Scientist: What is the starting design, and how does it sit?

Colleague: It is an antibody Fv against a polymerase beta nucleotidyltransferase domain-containing protein from the PVC group, with each chain numbered sequentially. All structures and outcomes here are computed predictions, with no assay behind them.

Scientist: Here is the target: MVKFVTERENEILQGVIKILKKDLAPRRIILFGSRAKGKFQKGSDFDFAVDLKKPDFNIERKIKEKIEAISGLYGVDVVYLKSVDEGFRKIVQKTGKVIYER

And the starting antibody: VH: QVQLQQWGAGLLKPSETLSLTCGVYGESVSESLWSWVRQPPGKRLEWIGEIFDNVRINYHPSLKSRVTISLDMSKNQFSLNLTSVTAADTAVYFCARPFNPLEPGPAPWGQGTLVTVSS VL: DIQMTQSPSFVSASVGDRVTITCRASQGVFKNVAWYQQKPGKAPKLVIYAASRLQSGVPSRFSGSGSGTEFTLTISSLQPEDFATYYCQHYLFYWSFGQGTKLEIK

A model of the two together, with the target as the first chain:
Amino acid sequence: MVKFVTERENEILQGVIKILKKDLAPRRIILFGSRAKGKFQKGSDFDFAVDLKKPDFNIERKIKEKIEAISGLYGVDVVYLKSVDEGFRKIVQKTGKVIYER
Amino acid sequence: QVQLQQWGAGLLKPSETLSLTCGVYGESVSESLWSWVRQPPGKRLEWIGEIFDNVRINYHPSLKSRVTISLDMSKNQFSLNLTSVTAADTAVYFCARPFNPLEPGPAPWGQGTLVTVSS
Amino acid sequence: DIQMTQSPSFVSASVGDRVTITCRASQGVFKNVAWYQQKPGKAPKLVIYAASRLQSGVPSRFSGSGSGTEFTLTISSLQPEDFATYYCQHYLFYWSFGQGTKLEIK
Repeated sequence: MVKFVTERENEILQGVIKILKKDLAPRRIILFGSRAKGKFQKGSDFDFAVDLKKPDFNIERKIKEKIEAISGLYGVDVVYLKSVDEGFRKIVQKTGKVIYER
Repeated sequence: QVQLQQWGAGLLKPSETLSLTCGVYGESVSESLWSWVRQPPGKRLEWIGEIFDNVRINYHPSLKSRVTISLDMSKNQFSLNLTSVTAADTAVYFCARPFNPLEPGPAPWGQGTLVTVSS
Repeated sequence: DIQMTQSPSFVSASVGDRVTITCRASQGVFKNVAWYQQKPGKAPKLVIYAASRLQSGVPSRFSGSGSGTEFTLTISSLQPEDFATYYCQHYLFYWSFGQGTKLEIK
């Protein structure tokens, strides 16, 4: 399924990448879920994954607030691959799309 | 090492269904993403779609209404069905394991099957 | 759709020459670009992935660079076995291939 990336959607992608790079310094940022699969394109949330453990509550909350400030009506989830179950991690690693790598 | 072998009928009449199978050796079909790609004579490669675990399936929009890709776990195979073929579907068809930048390694392709749609 | 446009379409070159092939994506694809080599009657072979990463078993004379919308494949000293058609490909969201660059012996 081919998915169009609108100018607004690209703005969100770039903005989230910038926030995650600055606050978490991950090696990679992976896009997964409906946006990466193309099955639920319009109005679907953005699902990002980073190859890190979940940060402490205050750091995670601050990141969520920064992301919400730029995402508007789009929902954005951030997943920490070292803090999820093995089955889910495998799915993200096999089907996700790399959108940043340092 | 993972190897791919493909087979299926290579000569079809218009309106028939193209059916190809790819056998996977050296890895379970449930462990990777698998793709079908085609190449019309003298033209660029065209992606058809991909499958992971019979649940995560994506098709090229131009083919979505006619294409089905599926896994057969018991035979360790995956398949391509393309319905209502026309001369525009004449191409060499390849199965492949896409490279995975998150897990670098071999990215094998099948040997290719020429499918000709006659008049 | 994200289109991949290669240039040049055709290169005539001699053994030992340096060859550069370029590929432009119609929209940013980050570093999600691969390069393939294809010889007549054969399946494509992966040469470069992630814009600049050399696939295992590929000679070091092959290199790639680029990010966003502009990408290059370079062969630093052409060998007889390098005469083939080369395709760029993006793999962001789906796969899309360039039209190819045929590299022929002069």

Colleague: The heavy chain meets the target helix around Lys90 to Lys94. Heavy-chain Glu31 and Glu103 form salt bridges with those lysines, Phe52 lies against target Lys94 and Thr95, and Leu102 reaches the neighbouring strands. Light-chain Phe30 and Phe93 cover hydrophobic target residues, while Asn32 hydrogen-bonds to the backbone of target Val98.

Scientist: What happens with heavy-chain Glu50Gln + Asn58Asp and light-chain Tyr91Gln + Phe93Gln?

Colleague: The mutant scores far below the starting design, and has no reliable pose. In the original, light-chain Phe93 rests on target Val5 and Leu31, Tyr91 grazes Lys97, and heavy-chain Asn58 touches Lys37. Exchanging aromatic rings for polar amides may cost hydrophobic contact, but no single replacement can be blamed.

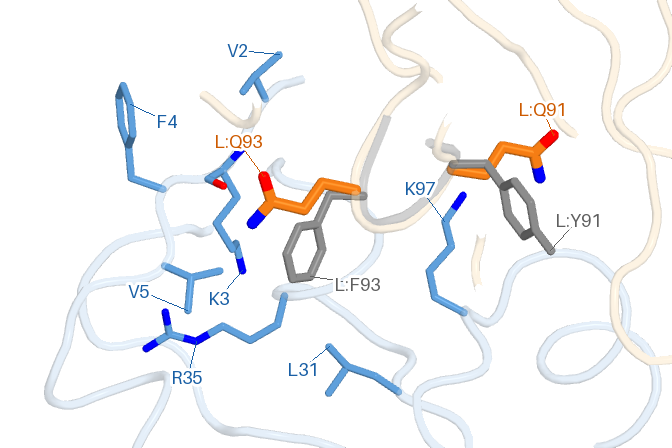
Light-chain Phe93Gln + Tyr91Gln laid onto the earlier pose near target Val5, Leu31 and Lys97, with old side chains gray, new ones orange and target residues blue. Only one of the repeated predictions is pictured each time, with dashes for its possible hydrogen bonds; some don't hold up in repeat predictions, and the text doesn't count them.

Scientist: And heavy-chain Leu33Gly + Glu50Asp?

Colleague: That is predicted to be severely damaging, leaving the placement uncertain. Leu33 only brushes target Lys94 and Glu50 has no lasting contact, so direct contacts explain little. Glycine might loosen the loop.

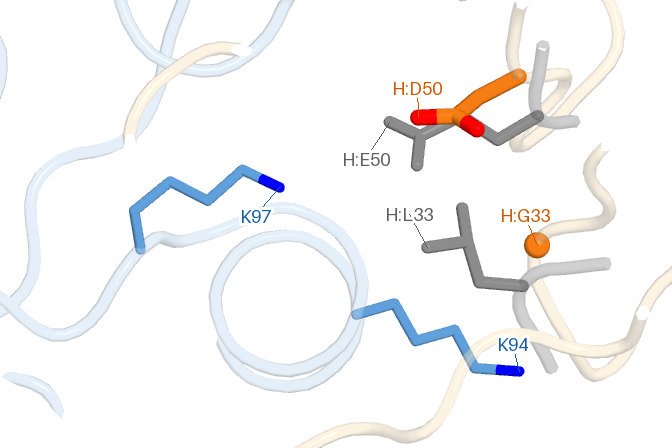
Heavy-chain Leu33Gly + Glu50Asp near target Lys94 and Lys97.

Scientist: What about light-chain Asn32Arg + Tyr94Glu?

Colleague: It scores far below the incumbent, without a dependable pose. Long arginine may not fit where Asn32 bonds to the target's Val98 backbone, and glutamate is a poor substitute for a ring resting on target Val2. Either could matter.

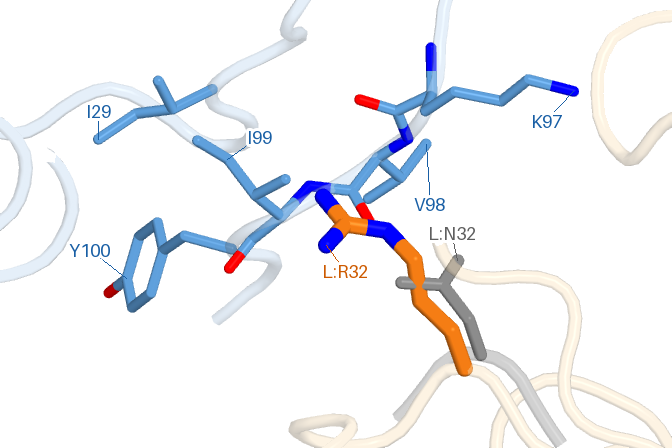
Light-chain Asn32Arg laid onto the earlier pose near target Lys97, Val98 and Ile99.

Scientist: How about heavy-chain Asp53Asn + Arg56Tyr + Glu103Asp with light-chain Val33Leu?

Colleague: The combination is predicted to be advantageous and becomes the incumbent. Heavy-chain Arg56 touches target Ile91, whereas Tyr56 lies against Lys37 and Thr95. Removing a positive charge may suit this lysine-rich surface. The shorter Asp103 only grazes target Lys94 instead of forming a salt bridge, and light-chain Phe93 leaves target Leu31. The other replacements make no persistent contact, and the credit belongs to the group.

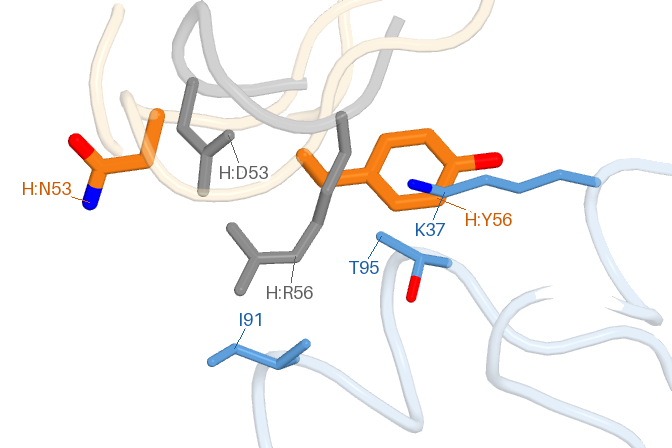
Heavy-chain Arg56Tyr + Asp53Asn with target Lys37, Ile91 and Thr95.

Scientist: What does heavy-chain Leu102Ile with light-chain Asn32Phe do?

Colleague: It is predicted to be highly damaging, and no trustworthy pose emerges. Leu102 fits among target Arg28, Ile30, Gln93 and Val98, where isoleucine's earlier branch might sit awkwardly. Phenylalanine, meanwhile, cannot make Asn32's side-chain hydrogen bond. The effects cannot be separated.

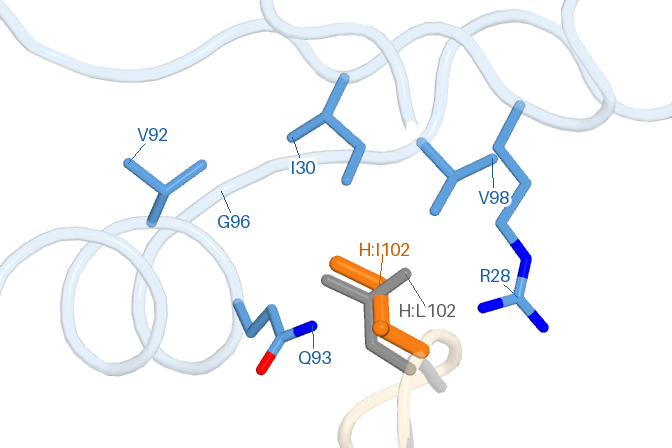
Heavy-chain Leu102Ile among target Arg28, Ile30, Gln93 and Val98.

Scientist: And heavy-chain Glu31Met + Asn58Asp?

Colleague: This mutant scores below the incumbent. Met31 keeps the backbone hydrogen bond to target Lys94 but loses the salt bridge to Lys90. Asp58 trades contact with target Lys37 for a salt bridge to Lys39, which apparently does not compensate.

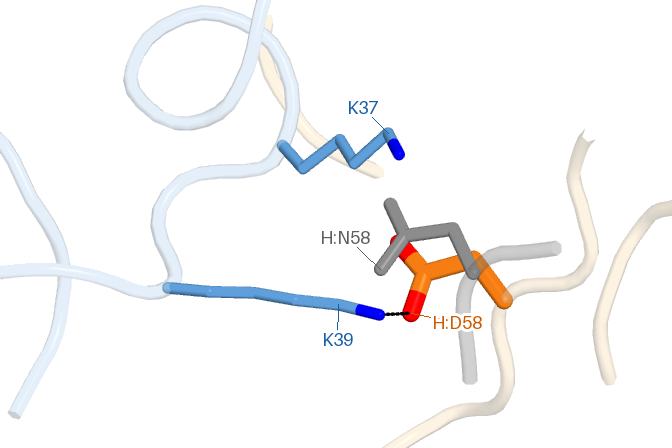
Heavy-chain Asn58Asp with target Lys37 and Lys39.

Scientist: What about heavy-chain Pro98Val with light-chain Gln55Glu?

Colleague: The pair scores above the incumbent and is carried forward. Neither position holds a contact with the target before or after, so contacts do not explain the gain. Altered loop flexibility or overall charge might contribute.

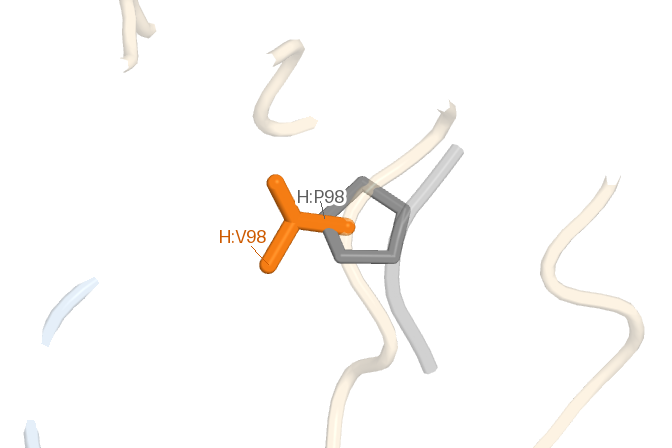
Heavy-chain Pro98Val, with no target residue close enough to draw.

Scientist: And heavy-chain Pro101Glu?

Colleague: It is predicted to be advantageous, giving a new incumbent. Proline has no stable contact, while glutamate lies against target Val98. That added contact, or a freer backbone, may outweigh heavy-chain Arg97 now approaching the similarly charged target Lys94.

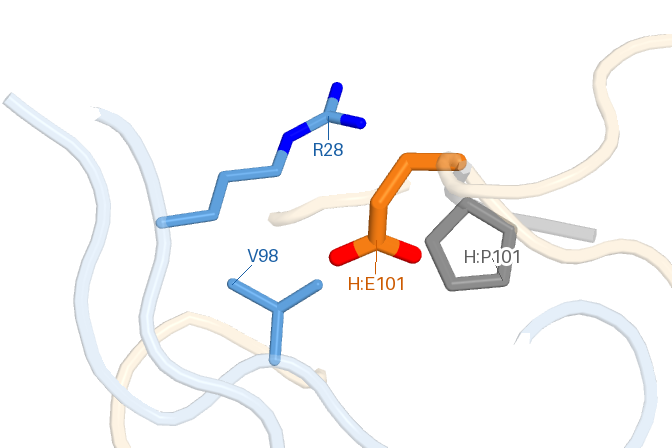
Heavy-chain Pro101Glu near target Arg28 and Val98.

Scientist: How does heavy-chain Asn53Ser fare?

Colleague: The replacement is predicted to be tolerated, scoring about level, so the incumbent stays. Neither side chain engages the target. Heavy-chain Glu101 comes near the target's own Glu101, with no evident penalty.

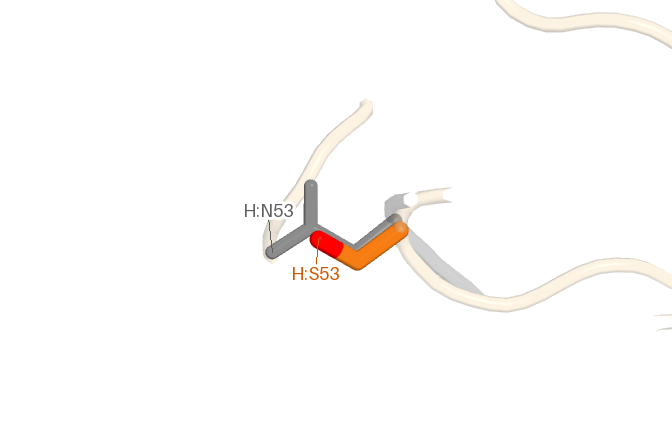
Heavy-chain Asn53Ser, with no target residue near enough to show.

Scientist: What about heavy-chain Glu101His + Leu102Ala?

Colleague: Together they score below the incumbent. His101 still touches target Val98, but Ala102 retains only Gln93, giving up Arg28, Ile30 and Val98. An underfilled hydrophobic site is the likelier cause, though histidine may contribute.

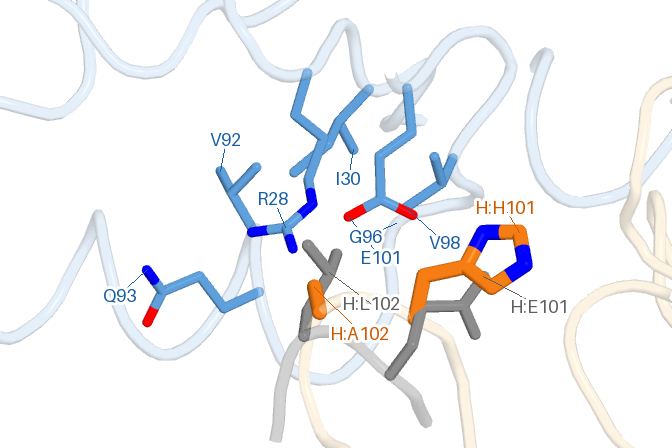
Heavy-chain Leu102Ala + Glu101His beside target Arg28, Ile30, Gln93 and Val98.

Scientist: And heavy-chain Leu33Phe?

Colleague: That is predicted to be damaging. Leucine skims target Lys94 and Thr95, while phenylalanine rests on Thr95, and heavy-chain Pro61 gains target Phe4. However, heavy-chain Glu31 loses its salt bridge to target Lys90, and Phe52 leaves Lys90 and Ile91. The ring seems to displace its neighbours from the helix.

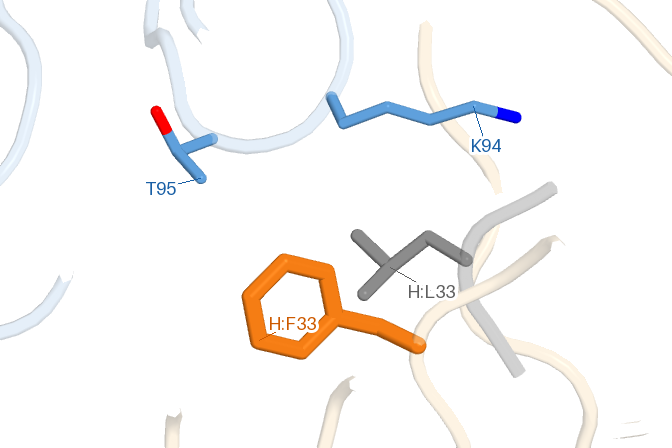
Heavy-chain Leu33Phe beside target Lys94 and Thr95.

Scientist: What happens with heavy-chain Phe52Gln and light-chain Phe93Thr?

Colleague: The mutant scores well below the incumbent, a large drop. Phe52 spans target Lys90, Ile91, Lys94 and Thr95, but glutamine keeps only Lys94. Phe93 by now covers target Phe4, Val5, Arg35, Ala36 and Gly38; threonine keeps Phe4 and Gly38 and adds a backbone hydrogen bond with Lys97. Heavy-chain Glu31's salt bridge also disappears. Polar side chains probably cannot replace this broad aromatic coverage.

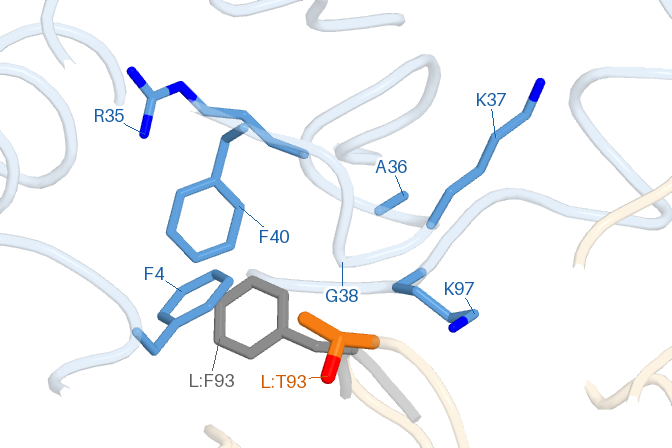
Light-chain Phe93Thr near target Phe4, Arg35, Ala36, Gly38 and Lys97.

Scientist: And light-chain Asn32Ser + Leu92Arg?

Colleague: They are predicted to be strongly damaging. Ser32 preserves the bond to target Val98, but Arg92 loses the backbone hydrogen bond with Lys97 and leans on Ile99. Light-chain Phe30 shifts from target Ile17 toward Tyr100, while light-chain Asp1 and heavy-chain Phe52 also lose contacts. This suggests a disturbed fit, despite a new salt bridge between heavy-chain Glu50 and target Lys97.

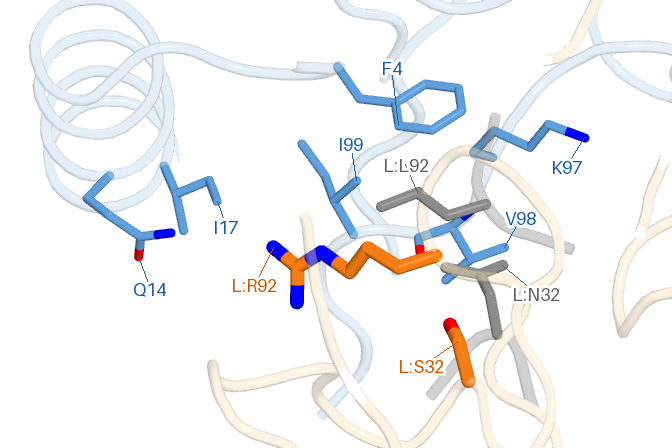
Light-chain Leu92Arg + Asn32Ser near target Ile17, Lys97, Val98 and Ile99.

Scientist: What about heavy-chain Leu33Asp + Phe52Glu?

Colleague: It scores far below the incumbent, with no convincing pose. Both original side chains face the target helix around Lys94 and Thr95. Acids might seem suited to lysines, but a lysine's stem is hydrocarbon, and burying carboxylates against it is probably costly.

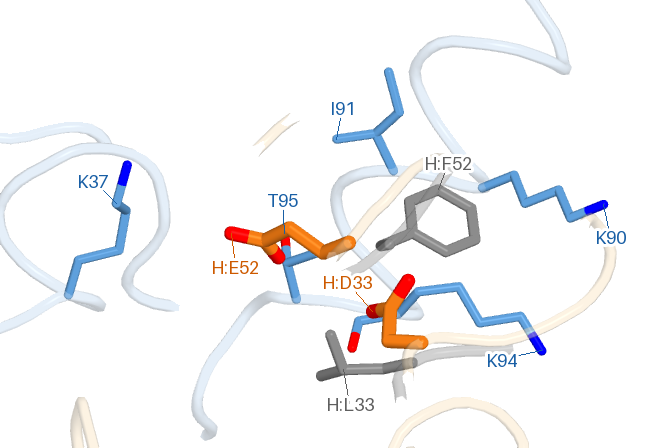
Heavy-chain Phe52Glu + Leu33Asp laid onto the earlier pose near target Lys90, Ile91, Lys94 and Thr95.

Scientist: How about heavy-chain Leu33Glu + Ile57Thr with light-chain Phe30Leu + Phe93Met?

Colleague: This is predicted to be very damaging, and the pose is unresolved. It removes the light-chain rings covering target Ile17, Ile99 and the Phe4 patch, puts a charge beside the helix, and shrinks a residue brushing Lys37. Flexible hydrophobic chains may not match flat rings, but the cause is not isolated.

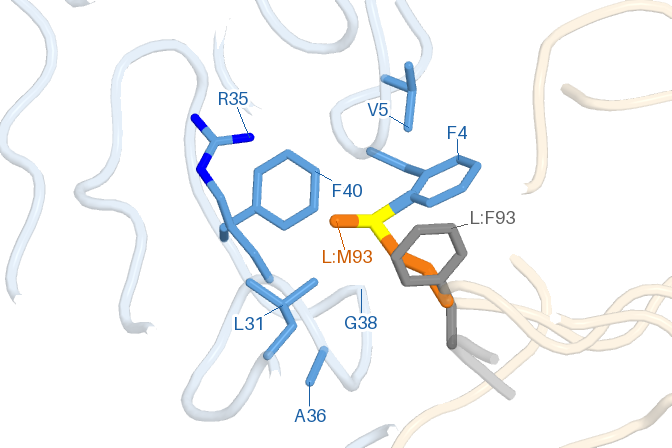
Light-chain Phe93Met near target Phe4, Val5, Arg35, Ala36 and Gly38.

Scientist: And heavy-chain Asn58Glu?

Colleague: It is predicted to be tolerated, with no clear gain, and is not kept. Glutamate exchanges contact with target Lys37 for a salt bridge to Arg35 and a hydrogen bond to Met1's backbone. Light-chain Tyr94 gains target Val2, but light-chain Asp1 loses its bond there, light-chain Phe93 leaves Phe4, and heavy-chain Phe52 leaves Thr95. The changes appear to cancel.

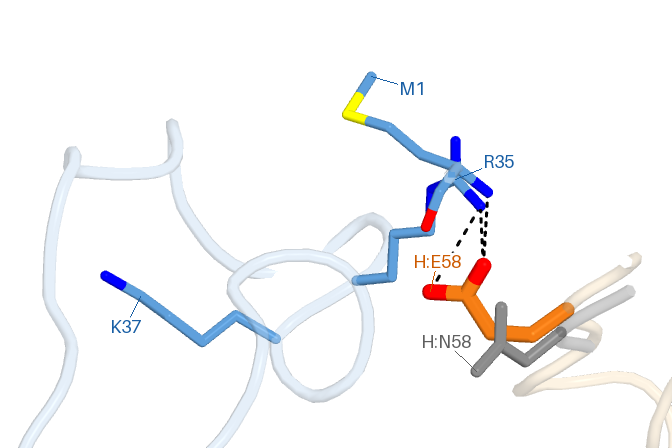
Heavy-chain Asn58Glu with target Met1, Arg35 and Lys37.

Scientist: Which design is best overall?

Colleague: The one carrying heavy-chain Asp53Asn + Arg56Tyr + Pro98Val + Pro101Glu + Glu103Asp and light-chain Val33Leu + Gln55Glu. It scores far above the start, with a moderately confident predicted interface in which heavy-chain Asp103 does form a salt bridge with target Lys94.

Its sequence is: VH: QVQLQQWGAGLLKPSETLSLTCGVYGESVSESLWSWVRQPPGKRLEWIGEIFNNVYINYHPSLKSRVTISLDMSKNQFSLNLTSVTAADTAVYFCARVFNELDPGPAPWGQGTLVTVSS VL: DIQMTQSPSFVSASVGDRVTITCRASQGVFKNLAWYQQKPGKAPKLVIYAASRLESGVPSRFSGSGSGTEFTLTISSLQPEDFATYYCQHYLFYWSFGQGTKLEIK

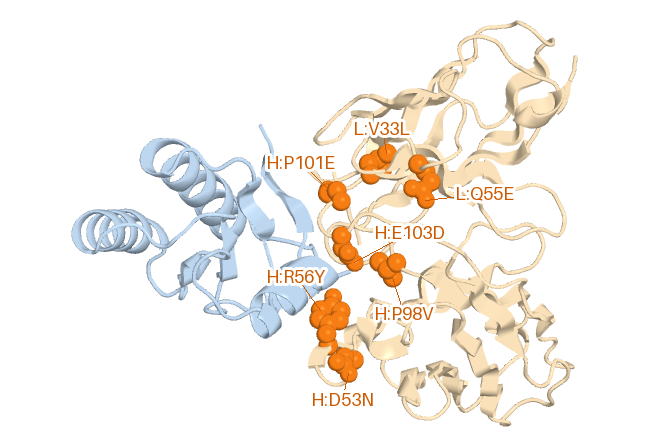
The final complex, with the target pale blue, the antibody pale orange and side chains that differ from the start as orange spheres.

Scientist: So what does this target want from a binder?

Colleague: The predictions favor aromatic coverage from heavy-chain Phe52 and Tyr56 at the helix, and from light-chain Phe30 and Phe93 on the hydrophobic patches. They favor leucine at heavy-chain 102 against target Ile30 and Val98, glutamate over proline at heavy-chain 101, and acids at heavy-chain 31 and 103 reaching target Lys90 and Lys94. Light-chain Asn32 and the backbone at light-chain 91 and 92 supply hydrogen bonds to the target's Lys97–Val98 strand. Most of these preferences are inferred from combined replacements.

The predictions argue against replacing heavy-chain Leu33, putting bulky residues at light-chain 32 or arginine at light-chain 92, and giving up close hydrophobic contact for an extra salt bridge.